# Design review: a minibinder for bS18-alanine N-acetyltransferase

The target is the bacterial [ribosomal protein bS18]-alanine N-acetyltransferase, which acetylates the N-terminal alanine of bS18.

Target sequence, possibly a single domain: MLPEHLDEVLKIEEVSFPSPWKKQTYLNELLFNNFAHYFVCMLKGSVIGYMGMWIVIDEGHITTIAVAPEYRGKRIAEKMLNFAADYAKKWGAVKLVLEVRVSNLSAQKLYRRMGFKNIGIRKEYYSDSREDAIVMLKPIGNIDEEN

Starting binder, 72 residues: MRLEDVLRALQRGEFTYGQSLERLEAHERAVRRALARARRPSPRLRRALREVRAASSHVMDQARREEGLFRA

Here is the predicted structure of the unmutated complex.
Amino acid sequence: MLPEHLDEVLKIEEVSFPSPWKKQTYLNELLFNNFAHYFVCMLKGSVIGYMGMWIVIDEGHITTIAVAPEYRGKRIAEKMLNFAADYAKKWGAVKLVLEVRVSNLSAQKLYRRMGFKNIGIRKEYYSDSREDAIVMLKPIGNIDEEN
Amino acid sequence: MRLEDVLRALQRGEFTYGQSLERLEAHERAVRRALARARRPSPRLRRALREVRAASSHVMDQARREEGLFRA
């Protein structure tokens, strides 16, 4: 993801999230956060999806993932998650971690299909609704906890 | 820089979450190098490793709650 992608990213953002990020949030991540990695999925020169994560030591922490409405149900999110797993593994990560709303059953189903497992709950995690988050983990490398 | 100084600087607003994580990552790497060089088990170095990982986890939890960036 480059600053030049942000106009298209923000169009998807506005229809994907109840509290859309502003351009400055993306610029801060792209320009001033050394742990942040953001990607666009391109089709015929257009942005059709995006995702981001923080890679800290041995963990990839997914920040956001979205697909343009007309490309949903076409496995674009799955392709982006597989790309992120491979990328994070090359950076030395042994797991991916994410938070998802307890009400977002479709995303939870996708993440379970992709090998994420429920490992806990963060109570009142989302500031807009005070909704709980499910914490999910996908192993992508050698983890000592398997004993 | 000592682990407690990083956490204090974060509490005072002198460090961002990213700046704190950079310093905690460097501290963890140093402890892991010392563990790798140790000829014998070192309870002190293992405790230091647990402490820096706990501090990193705490800083990540604060960043998750305050920045609103982790919304997958």
């Amino acid at each position: 993801m480059l600053p030049e992608h942000l106009d298209e990213v923000l169009k998807i953002e506005e229809v994907s999230f109840p509290s859309p990020w502003k351009k400055q949030t993306y610029l801060n991540e792209l320009l001033f956060n050394n742990f942040a990695h953001y990607f666009v999925c391109m089709l015929k020169g257009s942005v059709i999806g995006y995702m981001g994560m923080w890679i800290v030591i041995d963990e990839g922490h997914i920040t956001t993932i979205a697909v343009a409405p007309e490309y949903r149900g076409k496995r674009i999110a799955e392709k982006m998650l597989n790309f992120a797993a491979d990328y994070a593994k090359k950076w030395g990560a042994v797991k991916l971690v994410l938070e998802v709303r307890v009400s977002n059953l479709s995303a939870q189903k996708l993440y379970r299909r992709m090998g994420f497992k429920n490992i806990g709950i963060r109570k009142e995690y989302y500031s807009d609704s005070r909704e709980d988050a499910i914490v999910m983990l996908k192993p992508i490398g050698n983890i000592d906890e398997e004993n | 820089m000592r682990l407690e100084d990083v956490l204090r600087a974060l509490q005072r607003g002198e460090f961002t979450y990213g700046q704190s994580l950079e310093r905690l990552e460097a501290h963890e790497r140093a402890v892991r190098r010392a563990l790798a060089r140790a000829r014998r088990p070192s309870p002190r170095l293992r405790r230091a490793l647990r402490e820096v990982r706990a501090a990193s986890s705490h800083v990540m939890d604060q960043a998750r709650r305050e920045e609103g960036l982790f919304r997958a």

The site spans several target strands and the loops and helices around them. The binder's helix 2 lies against target F35 and I57, helix 3 crosses target W54 and H61, and the C-terminal tail runs among target W21, T63, E99 and Y125.

All structures and effects described here come from computational prediction, not from measurement. Each design is made from the best one so far, called the template, and is compared with it.

## The C-terminal tail

The first design makes F70->Q. Binder F70 rests against target W54, H61 and T63, and its backbone hydrogen-bonds to target Y125. The way I see the prediction, this is a loss for binding. The binder can no longer be placed reliably, so its new contacts are unknown. A flexible, polar amide is probably a poor replacement for a nonpolar ring among aromatic neighbours.

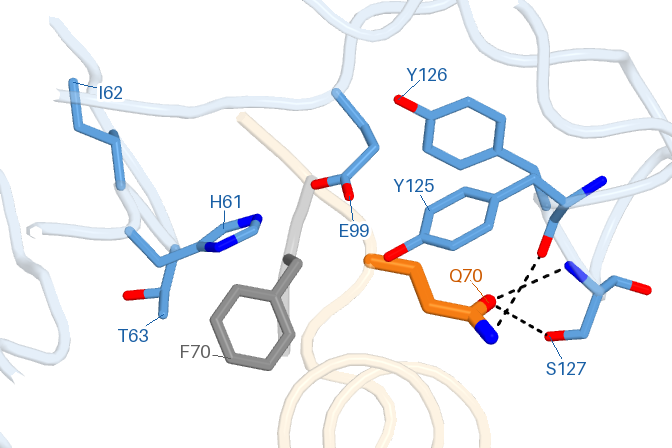
F70->Q is shown with the old side chain in gray, the new one in orange and target residues, including H61, T63 and Y125, in blue. Here and below, any dashes link polar atoms that lie close in one sampled model; the description keeps to bonds found in a majority of the models.

A72->N changes the binder's terminal residue, which touches target I62 and makes backbone hydrogen bonds with target T63, E99 and Y111. Summary for A72->N: a predicted setback. No dependable binding mode emerges. With the backbone held so closely, there may be little room for more than a methyl group.

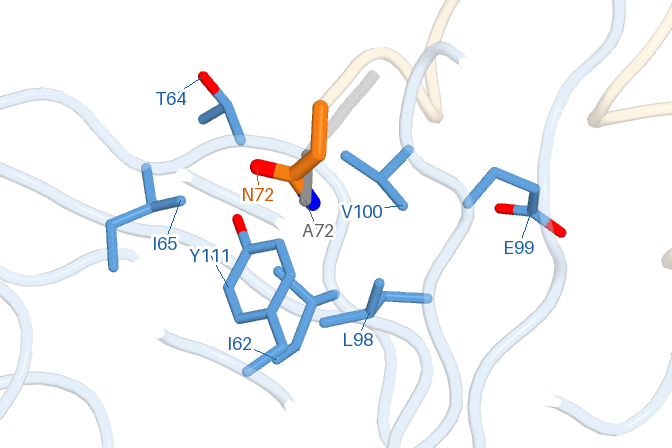
A72->N is shown among target I62, L98, E99 and Y111.

F70->L and A72->Q together replace the ring lying on target W54 and H61 and the alanine beside target I62. Due to this pair, the modelled interaction is undermined. The binder's position becomes uncertain. Leucine lacks a flat aromatic face and glutamine adds bulk, so either could be responsible.

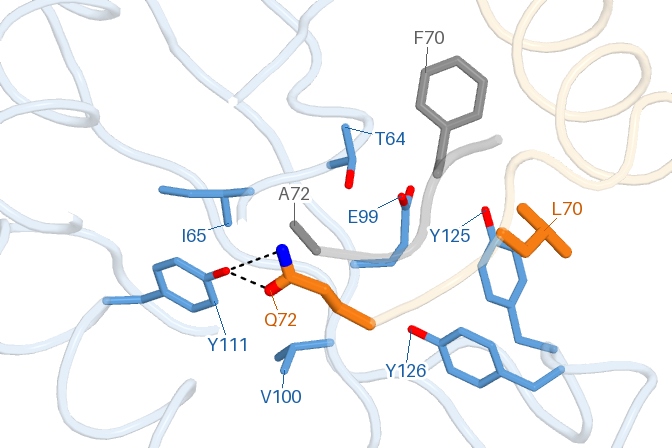
F70->L and A72->Q are shown with target T64, E99, Y111 and Y125.

## Helix 2 at the target's N34 and F35

E22->R reverses the charge of a binder residue that hydrogen-bonds to target N34 and leans on target F35. As I read the prediction, it is a non-event for binding. R22 only grazes target N34, while binder R53 picks up target N147. The glutamate's contacts seem to be worth little, and the starting binder remains the template.

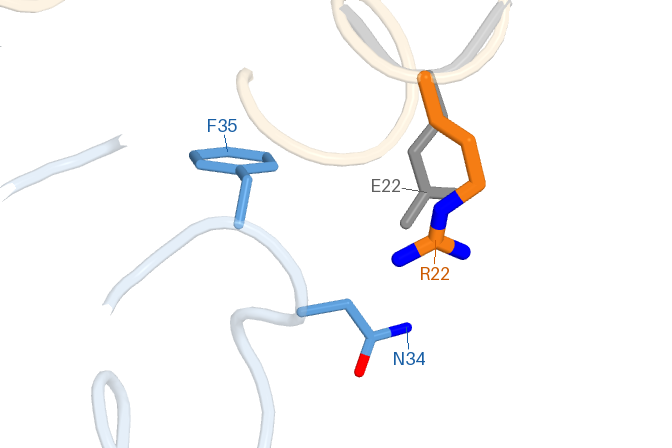
E22->R is shown beside target N34 and F35.

## The tail and its aromatic neighbours

F70->Y adds a hydroxyl to the ring that meets target W54, H61 and T63. In summary, the computed result is a setback. There is no trustworthy pose to inspect. Aromatic character alone appears insufficient, perhaps because the hydroxyl is too large or too polar for this space.

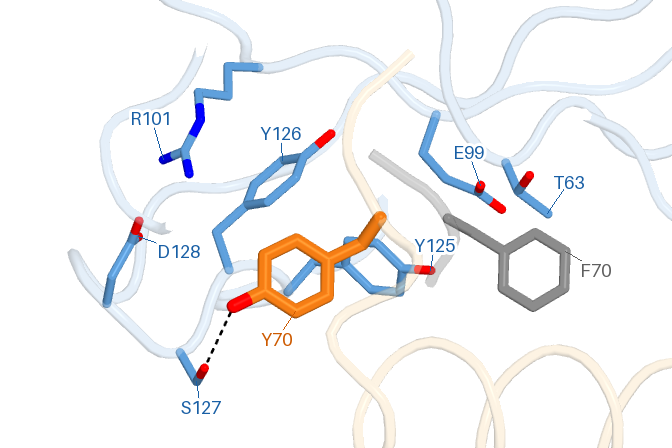
F70->Y is shown with target T63, E99, Y125 and Y126.

G68->R and L69->Y alter the start of the tail, where the glycine backbone hydrogen-bonds to target W21 and the leucine touches target W21 and W54. With these substitutions, the predicted interaction is undermined. The binder has no well-defined placement. The tail may need glycine's backbone freedom, or tyrosine may crowd the tryptophans, but this design cannot separate the two.

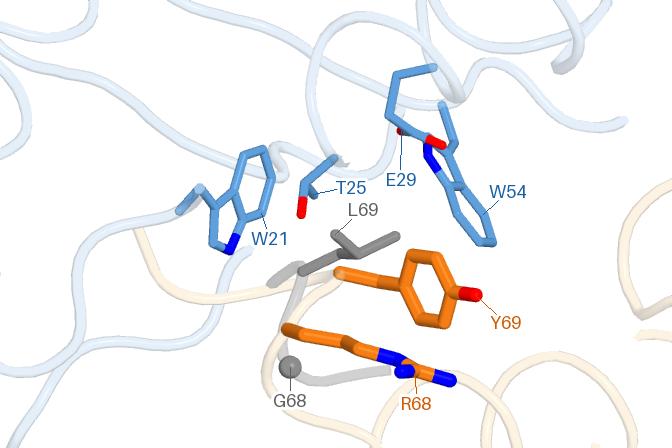
G68->R and L69->Y are shown near target W21, T25, E29 and W54.

## Helix 2 along the target loops

G18->R puts a long, charged side chain where the binder only just reaches target F35. The way I see it, this is a large predicted gain for binding, and the design becomes the template. R18 lies against target N33 and F35, although binder L21 leaves target W54 and binder E22 loses its hydrogen bond to target N34. Arginine probably covers surface that glycine leaves bare, and it may also steady helix 2, since glycine is a poor helix former.

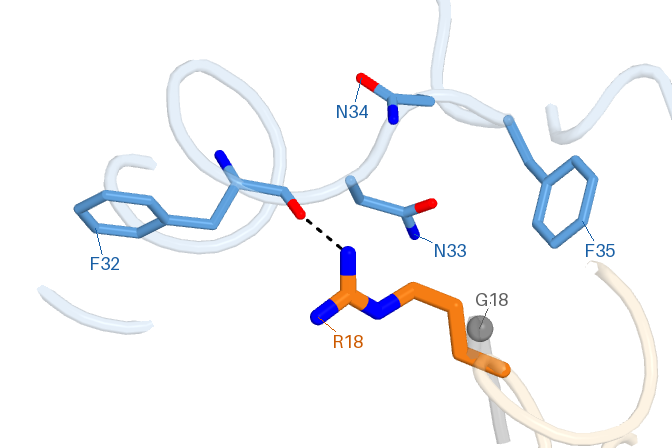
G18->R is shown beside target F32, N33, N34 and F35.

E25->D shortens a binder side chain that touches target I57 and hydrogen-bonds to its backbone. Summary for E25->D: an expected setback for binding. D25 still touches target I57, but the hydrogen bond is gone. The charge is unchanged, so reach is the likely issue, perhaps along with aspartate's weaker preference for helices.

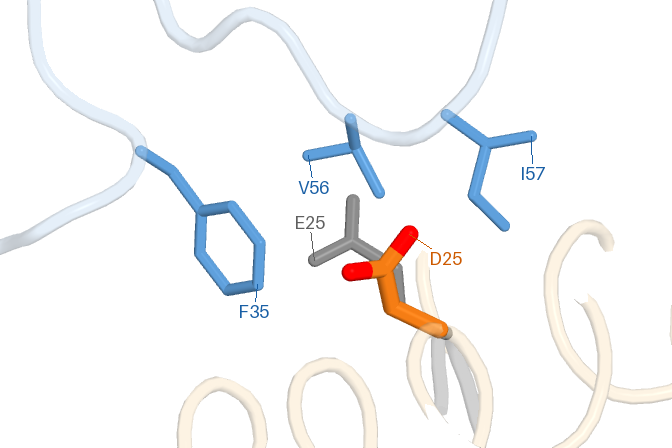
E25->D is shown with target F35, V56 and I57.

## Helix 3 and the adjoining tail

E51->L places a hydrophobic residue at a helix 3 position with no lasting target contact. Due to E51->L, the modelled interaction is severely undermined. L51 also stays clear of the target, but the interface shifts. Binder F70 loses target W54 and H61, and binder D61 comes close to the like-charged target E99. Local contacts do not explain the result, which may reflect a change in how the helix sits.

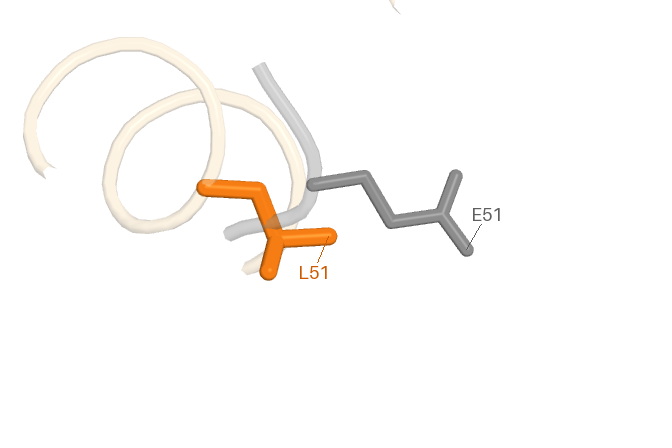
E51->L is shown with no target residue close enough to draw.

R64->N replaces an arginine that forms a salt bridge with target E99, hydrogen-bonds to target H61 and touches target V97, while lying near the positive target R122. I read the prediction as a loss for binding. N64 hydrogen-bonds to target H61 and E99 and rests on target Y125, keeping the backbone bond there. In this template, those contacts apparently fail to make up for the lost salt bridge and packing.

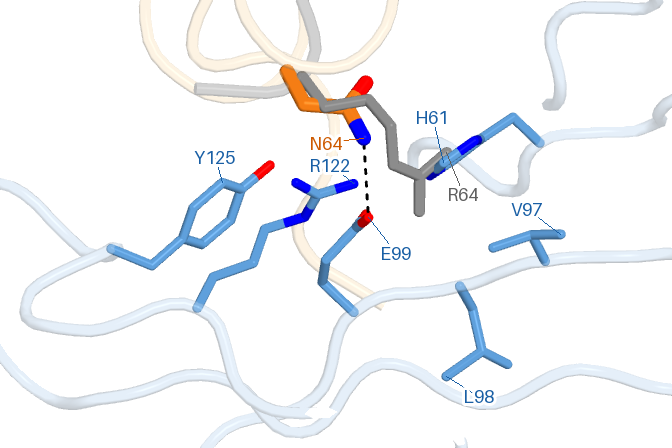
R64->N is shown among target H61, V97, E99, R122 and Y125.

R71->W changes a tail arginine that pairs with target E13, hydrogen-bonds to target Y26 and T64, and lies against target F17 and W21. Its backbone also pairs with that of target T63. Summary for R71->W: a major predicted setback. No reliable pose remains. A rigid, neutral indole probably cannot reproduce arginine's charge and fan of hydrogen bonds.

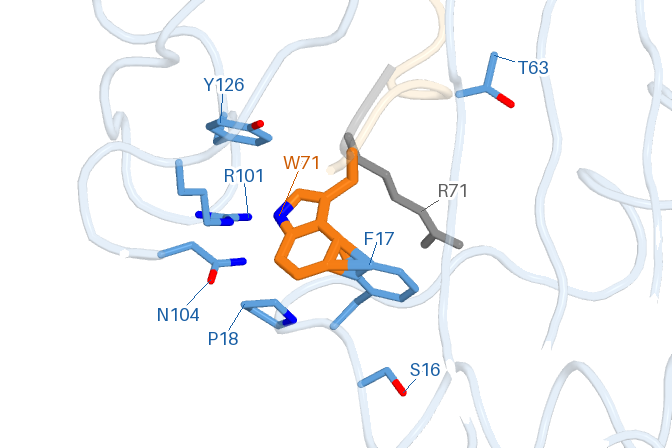
R71->W is shown with target F17, P18, T63 and Y126.

H58->L alters another helix 3 position without a persistent target contact. Due to H58->L, the predicted interaction is reinforced, and it joins G18->R in the template. L58 makes no lasting contact either. Elsewhere, binder E25 gains target F35, binder R64 settles against target H61, and binder R53 loses its salt bridge to target D58. These shifts offer no clear explanation, though leucine may stabilize the binder's own helix.

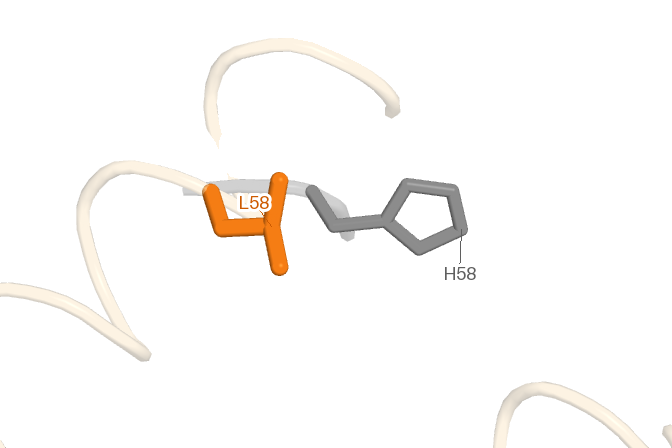
H58->L is shown with no target residue within drawing range.

A72->F puts a large ring on the terminal residue, which sits against target I62 with its backbone bonded to target T63, E99 and Y111. The way I see it, this is a large computed loss for binding. The binder cannot be positioned with confidence. Since polar asparagine also loses here, size is the likeliest shared problem.

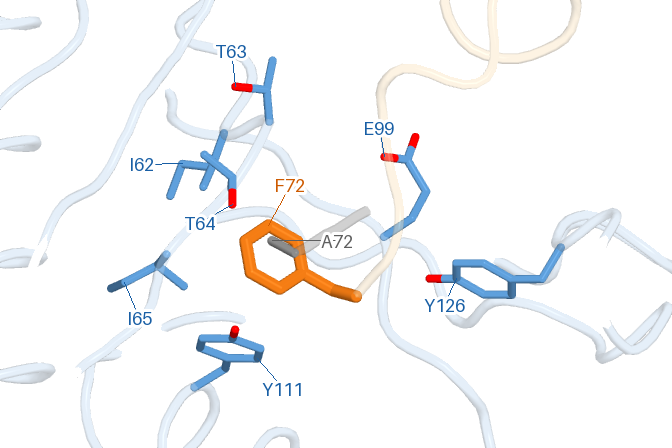
A72->F is shown among target I62, T63, E99 and Y111.

## Charged positions on the helices

R46->N removes the charge from a helix 3 residue that forms a salt bridge with target E146. Summary for R46->N: a neutral change in predicted binding, which is not carried forward. N46 has no stable target partner. A salt bridge so near the target's chain end may be too mobile and exposed to contribute much.

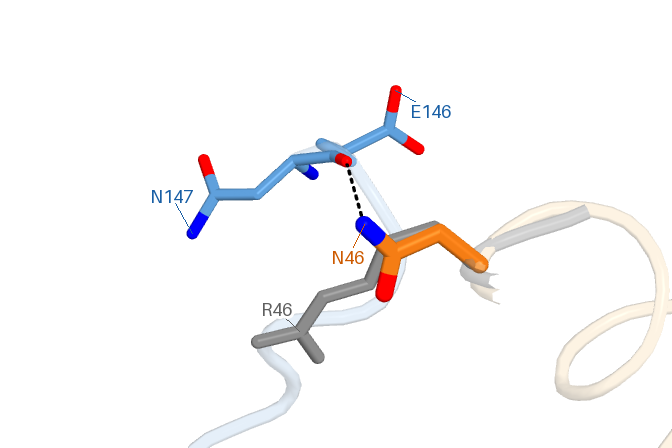
R46->N is shown near target E146 and N147.

R53->E and R64->F replace two helix 3 arginines, the first touching target I57 and D58 and the second bonded to target H61 and E99. Due to the pair, the computed interaction is badly undermined. No credible binding mode is found. Glutamate may repel target D58, and phenylalanine may fit poorly beside target E99, but neither substitution is tested alone.

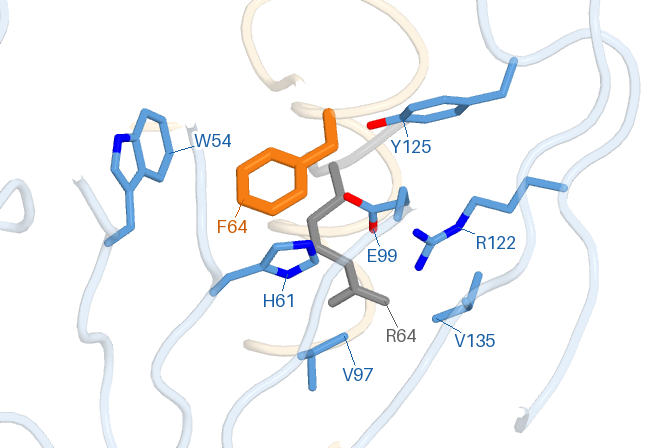
R64->F is shown with target H61, E99, R122 and Y125.

## Around the target's W54 and Y125

F70->Y is tried again, now with R18 and L58 in the binder and the original ring still on target W54, H61 and T63. To my eye, the prediction is a large loss for binding. The pose is again unresolved, which suggests that the changes in the helices do nothing to accommodate the hydroxyl.

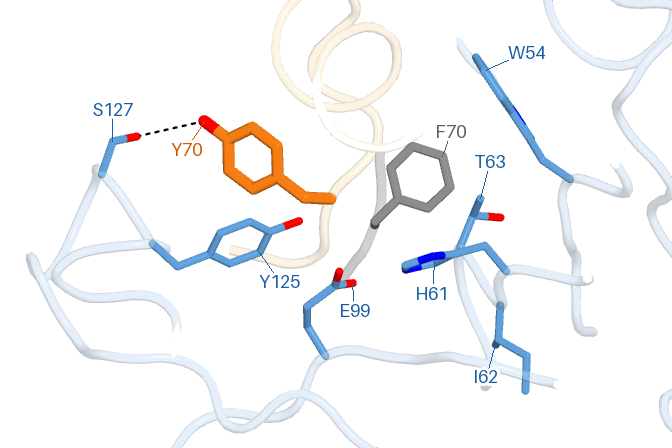
F70->Y is shown among target W54, H61, T63 and Y125.

E22->R and R64->V come together. Binder E22 touches target F35, while binder R64 bonds to target H61 and E99 close to target R122. Summary for the pair: a predicted improvement, and both enter the template. R22 has no regular target contact, and V64 rests on target Y125. Helix 2 changes partners, with binder Y17, R18 and L21 gaining target W54, F32 and N33, respectively, as R18 and L21 give up some earlier contacts.

Valine may offset the lost salt bridge through compact nonpolar packing and reduced repulsion from target R122. Removing the charge is unlikely to suffice, given the result with asparagine. E22->R alone is neutral only in an earlier template, so the credit stays with the pair.

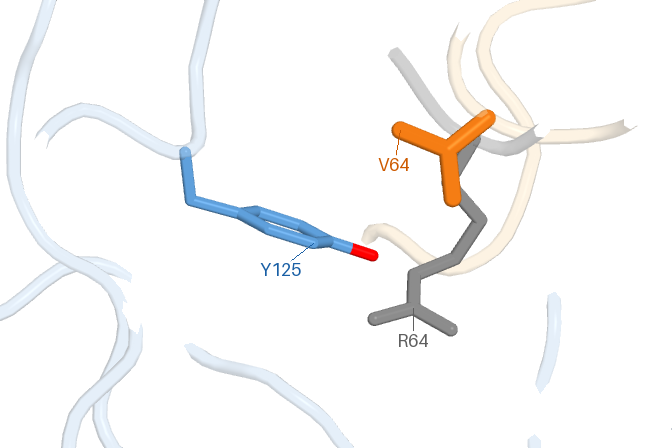
R64->V is shown beside target Y125, with the old binder laid onto the new pose.

F70->G removes the side chain that meets target W54, H61 and T63, at a residue whose backbone bonds to target T63 and Y125. Due to F70->G, the predicted interaction is greatly undermined. G70 merely brushes target W21 and Y126. Contacts also shift along the helices, with binder L21 losing target W54 and binder S56 gaining target V56. The ring probably both fills its space and keeps the tail's backbone aligned.

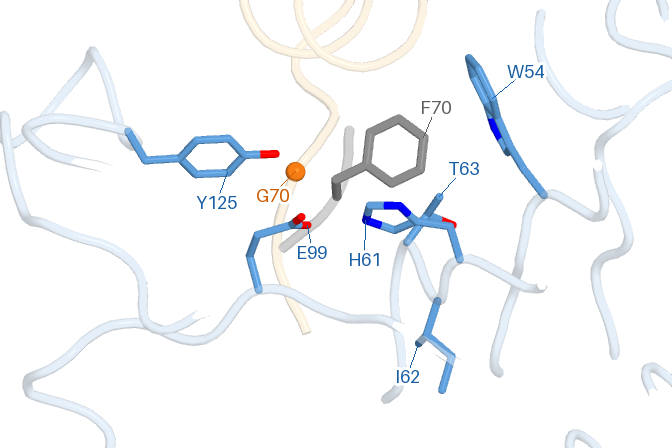
F70->G is shown with target W54, H61, T63 and Y125.

## The whole interface

The best design carries G18->R, E22->R, H58->L and R64->V. It is predicted to bind far better than the starting binder, and its interface is modelled with confidence.

Final sequence: MRLEDVLRALQRGEFTYRQSLRRLEAHERAVRRALARARRPSPRLRRALREVRAASSLVMDQAVREEGLFRA

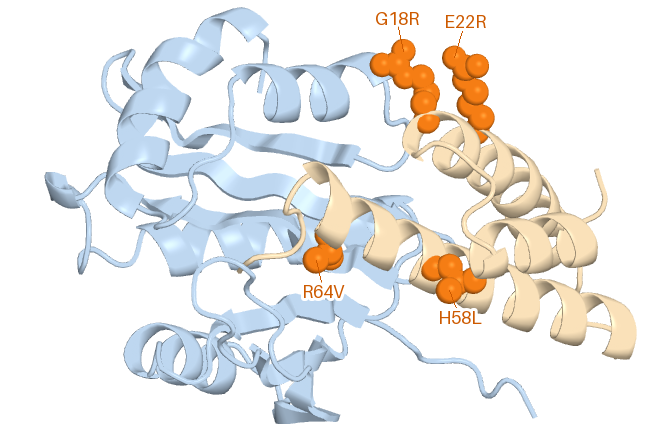
The final complex is shown with the target in pale blue, the binder in pale orange and the side chains that differ from the start as orange spheres.

The predictions favor keeping the binder's tail intact. That means phenylalanine at 70 against target W54 and H61, arginine at 71 reaching target E13, and a small alanine at 72 with its backbone bonded to target E99 and Y111. Binder G68 and L69 are also worth keeping, though they are tested only together.

On helix 2, the predictions favor arginine over glycine at 18, beside the target's F32 to F35 stretch, and glutamate over aspartate at 25. On helix 3, they favor glutamate at 51 and leucine at 58, even without direct target contacts. Valine at 64 is favored in combination with arginine at 22. Binder positions 22 and 46 appear the most tolerant.

The changes to avoid, on these predictions, are polar side chains or glycine at 70, tryptophan at 71, added bulk at 72, leucine at 51, asparagine at 64, and glutamate at 53 combined with phenylalanine at 64.